The target was a thioredoxin family protein from Bacillaceae.

Target sequence: MEIINDEKELSSMIKCDSRFIYFFTPMCGTCKLAHHFLTIVERLEMIPTIYTVDLNYVKSFADKWQIKSVPCLVYVHNGEVINKLYRFESVTNVYQFIENER

Starting nanobody (VHH) binder, numbered sequentially along the chain: QVQLVESGGGLVQPGGSLRLSCVASGFTIRGYLMNWFRQAPGKEREFVAGVFSSRGRAYYADSVKGRFTVSRDDAKNTVYLQMNSLKPEDTGVYYCKRIDLDRLEYLWGQGTQVTVSS

Predicted complex (target, then binder):
Amino acid sequence: MEIINDEKELSSMIKCDSRFIYFFTPMCGTCKLAHHFLTIVERLEMIPTIYTVDLNYVKSFADKWQIKSVPCLVYVHNGEVINKLYRFESVTNVYQFIENER
Amino acid sequence: QVQLVESGGGLVQPGGSLRLSCVASGFTIRGYLMNWFRQAPGKEREFVAGVFSSRGRAYYADSVKGRFTVSRDDAKNTVYLQMNSLKPEDTGVYYCKRIDLDRLEYLWGQGTQVTVSS
Repeated sequence: MEIINDEKELSSMIKCDSRFIYFFTPMCGTCKLAHHFLTIVERLEMIPTIYTVDLNYVKSFADKWQIKSVPCLVYVHNGEVINKLYRFESVTNVYQFIENER
Repeated sequence: QVQLVESGGGLVQPGGSLRLSCVASGFTIRGYLMNWFRQAPGKEREFVAGVFSSRGRAYYADSVKGRFTVSRDDAKNTVYLQMNSLKPEDTGVYYCKRIDLDRLEYLWGQGTQVTVSS
């Protein structure tokens, strides 16, 4: 997973193509398990790069994208949010979210 | 006994087609990610195609995209690989792989030989 902690960088990167973006905060109790599920999923074949963002560095996106809580995995296409996952639950559920969106 | 058994390999000319089958026994394939891999002589196994559910999106290595189609029939406990427009570079032993995503456990088949030669 690749880290983005800058609003301008994130804004530039999402303008074209499709992206999976994982939002967390350091105070998020459930984000450790969510991160662990993502590290497992990204080892699988043909999984796109997942970008990791501390929501505290990109607070304007919390409002703009209506991110209600963390952990949150977002699928964005050409700058627009297509879908969000809040309940990770299992490695299988995270994989199925990625499979269904891409 | 839990196993995967591949079949349908053989000798075919360039441009030809083959259909591989992978039959599972001792378990049901529903709920497992099912992948095809291949291994050419002197090379490592490489990913070919995969599918998680009969209605889900399939994924392909760039080298086979547009030529190969993976599918699964969960009722028959079988995974298929339709290989069209075969090239000499497609020669190798083809393996079916079961992946338990939540336990991180893998099961391999014995493999089936595909040879593409004039």

All structures and binding effects described here were predicted by computation, and none was measured.

## Mutant 1: L33S

Binder Leu33, in CDR1, rested against target Tyr95. Swapping it for serine was expected to reduce affinity sharply. No reliable complex emerged, perhaps because a small polar side chain could not cover the aromatic ring.

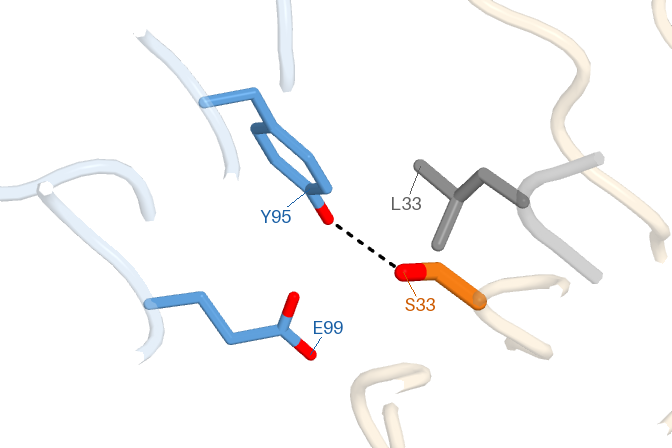
L33S near target Tyr95 and Glu99, with the old side chain gray, the new one orange and target residues blue. In every panel, a dashed line is a polar contact in that particular model; the text goes by what most predictions agree on, which may be fewer bonds.

## Mutant 2: L101A

In CDR3, binder Leu101 touched target Leu44, Thr92 and Tyr95. With alanine there, predicted affinity fell steeply. The binder's placement became uncertain, and a lone methyl group probably left this largely nonpolar patch unfilled.

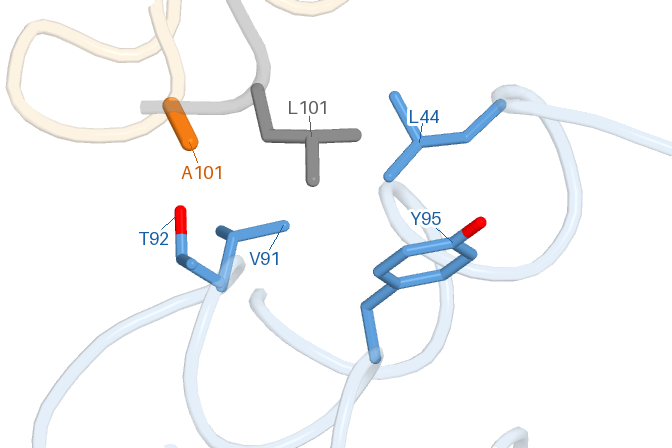
L101A with target Leu44, Val91, Thr92 and Tyr95.

## Mutant 3: F52L

Binder Phe52, in CDR2, lay against Thr92, Tyr95 and Gln96 on a target helix. The leucine mutant badly underperformed in silico. It had no dependable binding mode, suggesting that leucine could not replace the broad, flat ring.

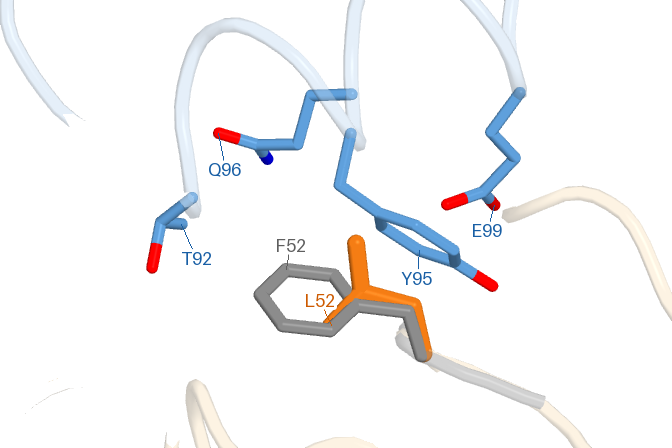
F52L laid onto the earlier design's pose, with target Thr92, Tyr95, Gln96 and Glu99.

## Mutant 4: L33P

Proline replaced binder Leu33, the neighbor of target Tyr95. By the model, this mutant was far less likely to bind. Its orientation was unresolved; proline has less reach and may also have distorted the backbone.

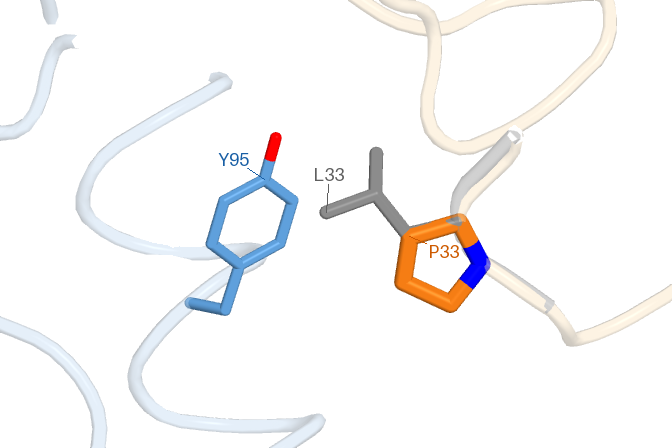
L33P laid onto the earlier design's pose, with target Tyr95.

## Mutant 5: L101V

Valine took the place of binder Leu101, which met target Leu44, Thr92 and Tyr95. Predicted affinity dropped markedly. No convincing complex formed, and the failure of both valine and alanine suggested that the site needed length as well as hydrophobicity.

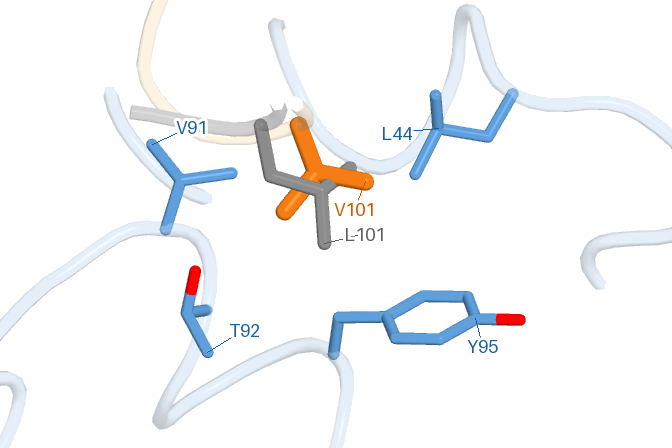
L101V with target Leu44, Val91, Thr92 and Tyr95.

## Mutant 6: L33I

Binder Leu33, beside target Tyr95, was exchanged for its isomer isoleucine. The swap was expected to reduce affinity greatly. The model could not place the binder with confidence. Since size was unchanged, branching next to the backbone was a plausible cause.

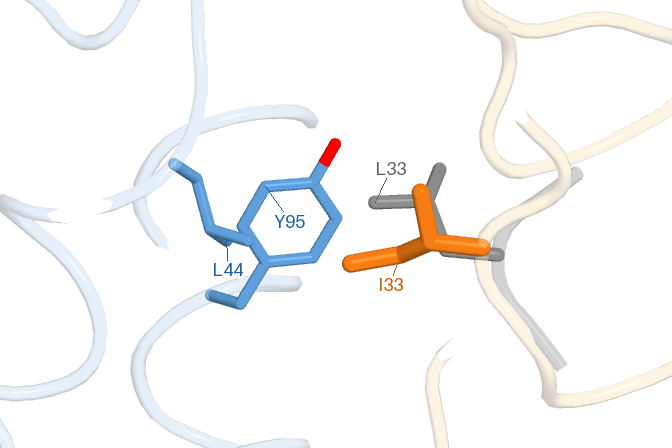
L33I with target Leu44 and Tyr95.

## Mutant 7: L101M

Methionine was substituted for binder Leu101 at the patch formed by target Leu44, Thr92 and Tyr95. Predicted affinity rose, and this mutant replaced the starting design as the current lead. Met101 kept those partners and added target Val91, while binder Leu33 gained contact with target Leu44. The longer, flexible side chain probably filled space that the shorter ones could not reach.

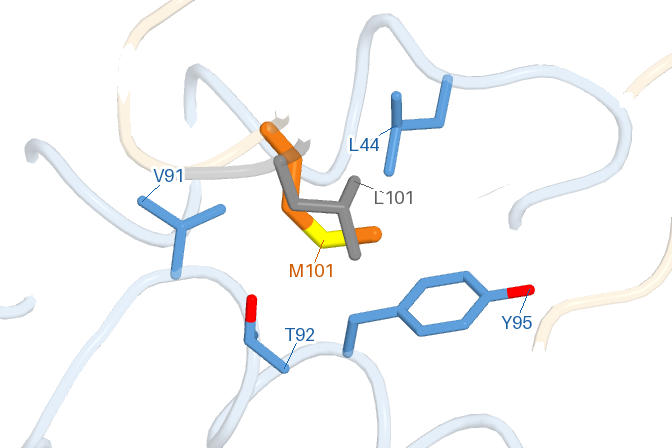
L101M with target Leu44, Val91, Thr92 and Tyr95.

## Mutant 8: D102Q

Binder Asp102, in CDR3, hydrogen-bonded to the backbone of target Val91 and Thr92 and to the Thr92 side chain. Glutamine made binding much less likely than for the current lead, by the model. No trustworthy pose remained. These target residues begin a helix, where exposed backbone NH groups suit a carboxylate, so a neutral amide may have been a poor substitute.

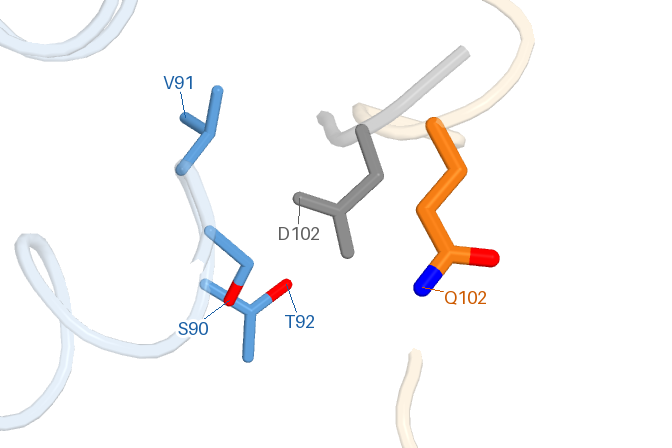
D102Q laid onto the earlier design's pose, with target Ser90, Val91 and Thr92.

## Mutant 9: L33I

Isoleucine was tried at binder position 33 again, now alongside Met101, where Leu33 touched target Leu44. The mutant fell far short of the current lead in silico. Its docking was again uncertain, so the apparent preference for leucine's shape held in both backgrounds.

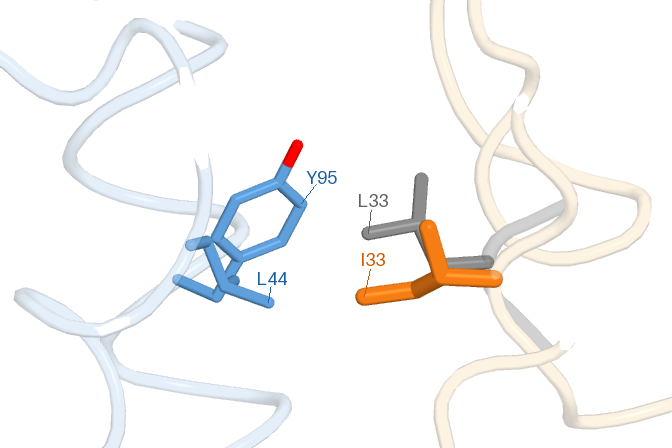
L33I with target Leu44 and Tyr95.

## Mutant 10: R57T

Binder Arg57, in CDR2, hydrogen-bonded through its backbone to target Glu99 and also bonded to the backbone of target Arg102. Threonine brought a large fall in predicted affinity. The interface could not be modelled reliably; the short side chain may have been unable to reach the target's C-terminus.

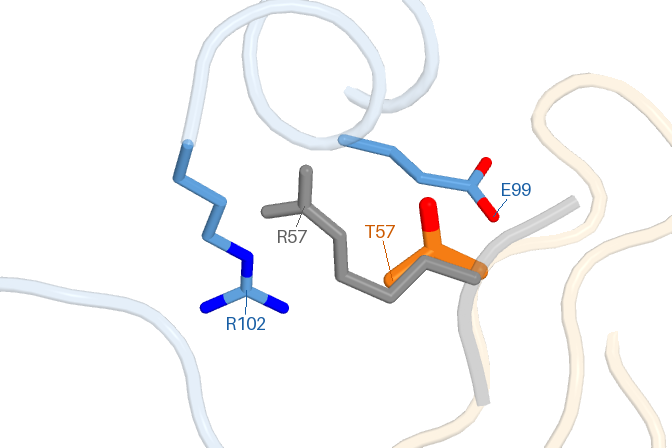
R57T laid onto the earlier design's pose, with target Glu99 and Arg102.

## Mutant 11: Y59K

Binder Tyr59, in CDR2, contacted target Met46, Glu99 and Arg102, with a hydrogen bond to the last. The lysine swap was expected to enhance affinity and joined Met101 in the current lead. Lys59 still lay against Met46 and Glu99, and it hydrogen-bonded to target Tyr95 and the backbone of target Glu45. These bonds and a positive charge near acidic residues probably outweighed repulsion from nearby target Arg102.

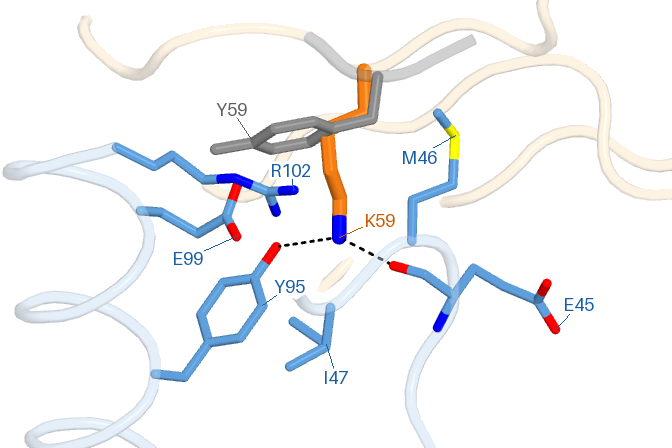
Y59K with target Glu45, Met46, Ile47, Tyr95, Glu99 and Arg102.

## Mutant 12: D102P

Proline replaced binder Asp102, removing the carboxylate that bonded to target Val91 and Thr92. Predicted affinity was about the same, and the current lead was retained. Pro102 leaned on Val91, and binder Leu104 picked up target Arg43. Binder Lys59 lost its contacts with target Tyr95 and Glu99, and binder Met101 lost Val91. The contacts did not readily explain this tolerance, although a stiffer loop may have offset the missing bonds.

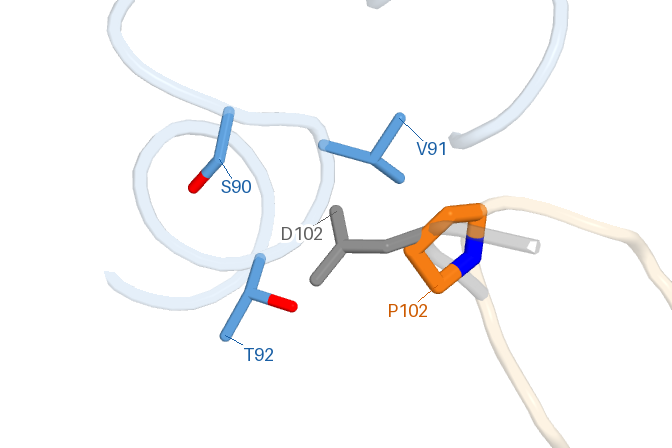
D102P with target Ser90, Val91 and Thr92.

## Mutant 13: D102E

Binder Asp102, the hydrogen-bonding partner of target Val91 and Thr92, was lengthened to glutamate. The mutant performed on a par with the current lead in silico and was not carried forward. Glu102 preserved the bonds and also packed against Val91. Because similarly sized glutamine had fared poorly, albeit before Y59K, charge seemed to matter more than length here.

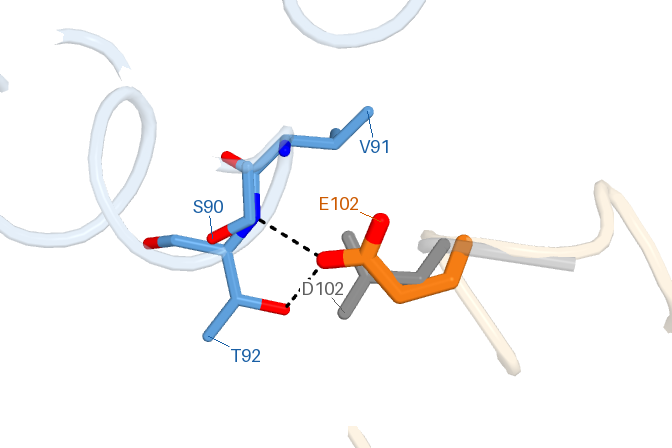
D102E with target Ser90, Val91 and Thr92.

## Mutant 14: L104V

Binder Leu104, in CDR3, sat against Ile40 on a target helix. With valine in its place, the mutant outperformed the current lead in silico and succeeded it. Val104 touched the same residue, so the contacts did not account for the gain. A compact, more rigid side chain may simply have suited the loop.

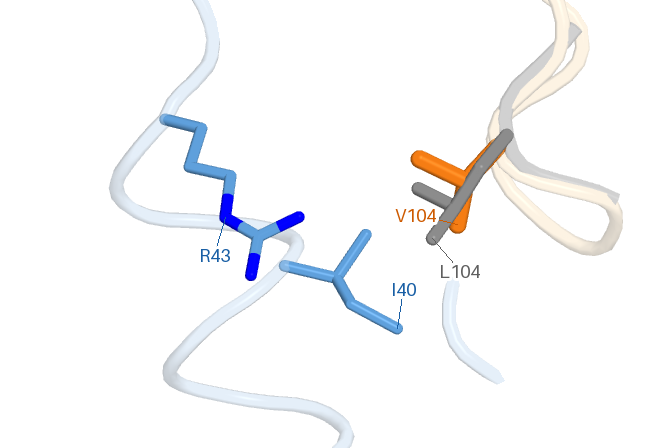
L104V with target Ile40 and Arg43.

## Mutant 15: L33V

Binder Leu33, which contacted target Tyr95 in the current lead, was shortened to valine. Predicted affinity fell heavily. The model found no secure arrangement, probably because valine combined shorter reach with isoleucine's branching near the backbone.

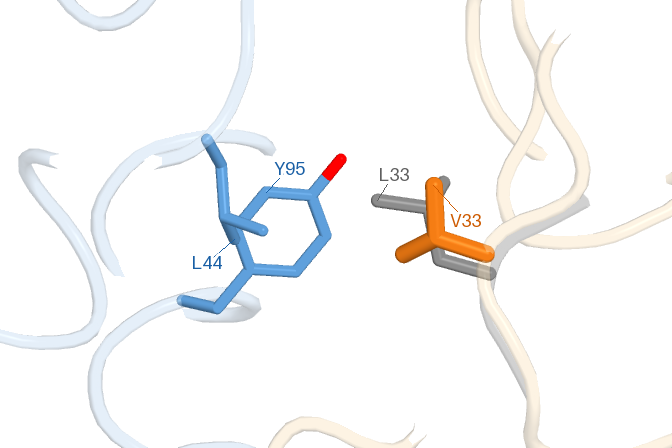
L33V with target Leu44 and Tyr95.

## Mutant 16: D102T

Threonine was introduced in place of binder Asp102, which bonded to target Val91 and Thr92. The model rated this mutant far less likely to bind. Thr102 only grazed Thr92, and binder Lys59 lost a salt bridge to target Glu99 that was present in the current lead. Threonine apparently offered neither an acid's hydrogen bonds nor proline's rigidity.

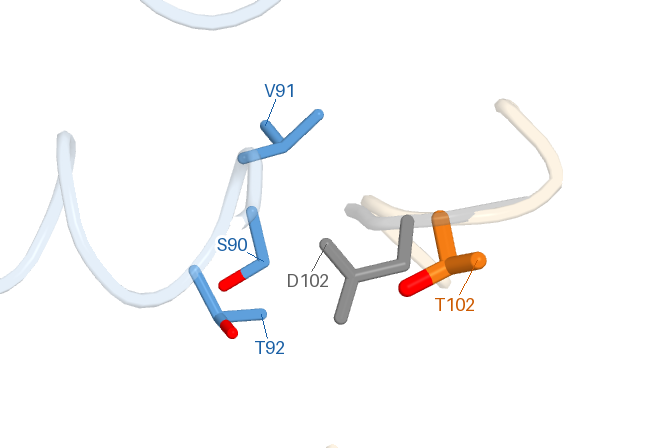
D102T with target Ser90, Val91 and Thr92.

## Final design and target preferences

The best design overall was mutant 14, carrying Y59K, L101M and L104V. It far outperformed the starting nanobody in silico, although confidence in its modelled interface was only moderate.

Final sequence: QVQLVESGGGLVQPGGSLRLSCVASGFTIRGYLMNWFRQAPGKEREFVAGVFSSRGRAKYADSVKGRFTVSRDDAKNTVYLQMNSLKPEDTGVYYCKRIDMDRVEYLWGQGTQVTVSS

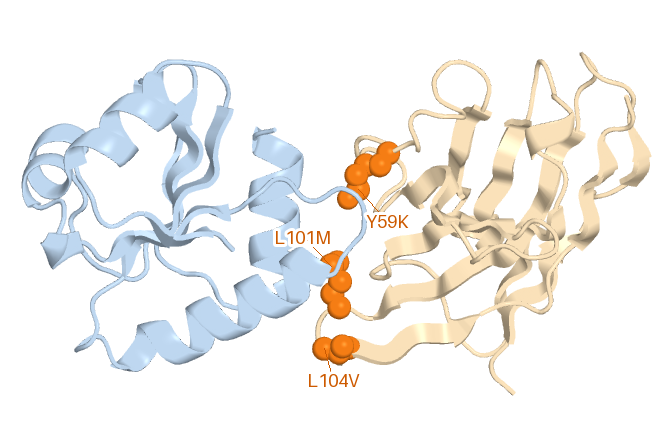
The final complex, with the target pale blue, the binder pale orange and side chains that differ from the start as orange spheres.

The predictions favored close nonpolar packing around target Tyr95. This meant leucine at binder position 33, phenylalanine at 52 along target Thr92, Tyr95 and Gln96, and a long, flexible methionine at 101 reaching target Leu44, Val91, Thr92 and Tyr95. At binder position 104, valine was preferred to leucine against target Ile40. Binder framework residues Phe37 and Phe47 both contacted target Glu45, and Phe47 also met target Met46, but neither was varied.

Among polar contacts, the model favored long, basic side chains in CDR2: binder Arg57 at the backbone of target Arg102, and binder Lys59 between target Glu99 and the Glu45 backbone. Binder position 102 accepted either acid against target Val91 and Thr92, with proline a comparable alternative.

The binder swaps to avoid, according to the predictions, were serine, proline, isoleucine or valine at 33, leucine at 52, threonine at 57, alanine or valine at 101, and glutamine or threonine at 102.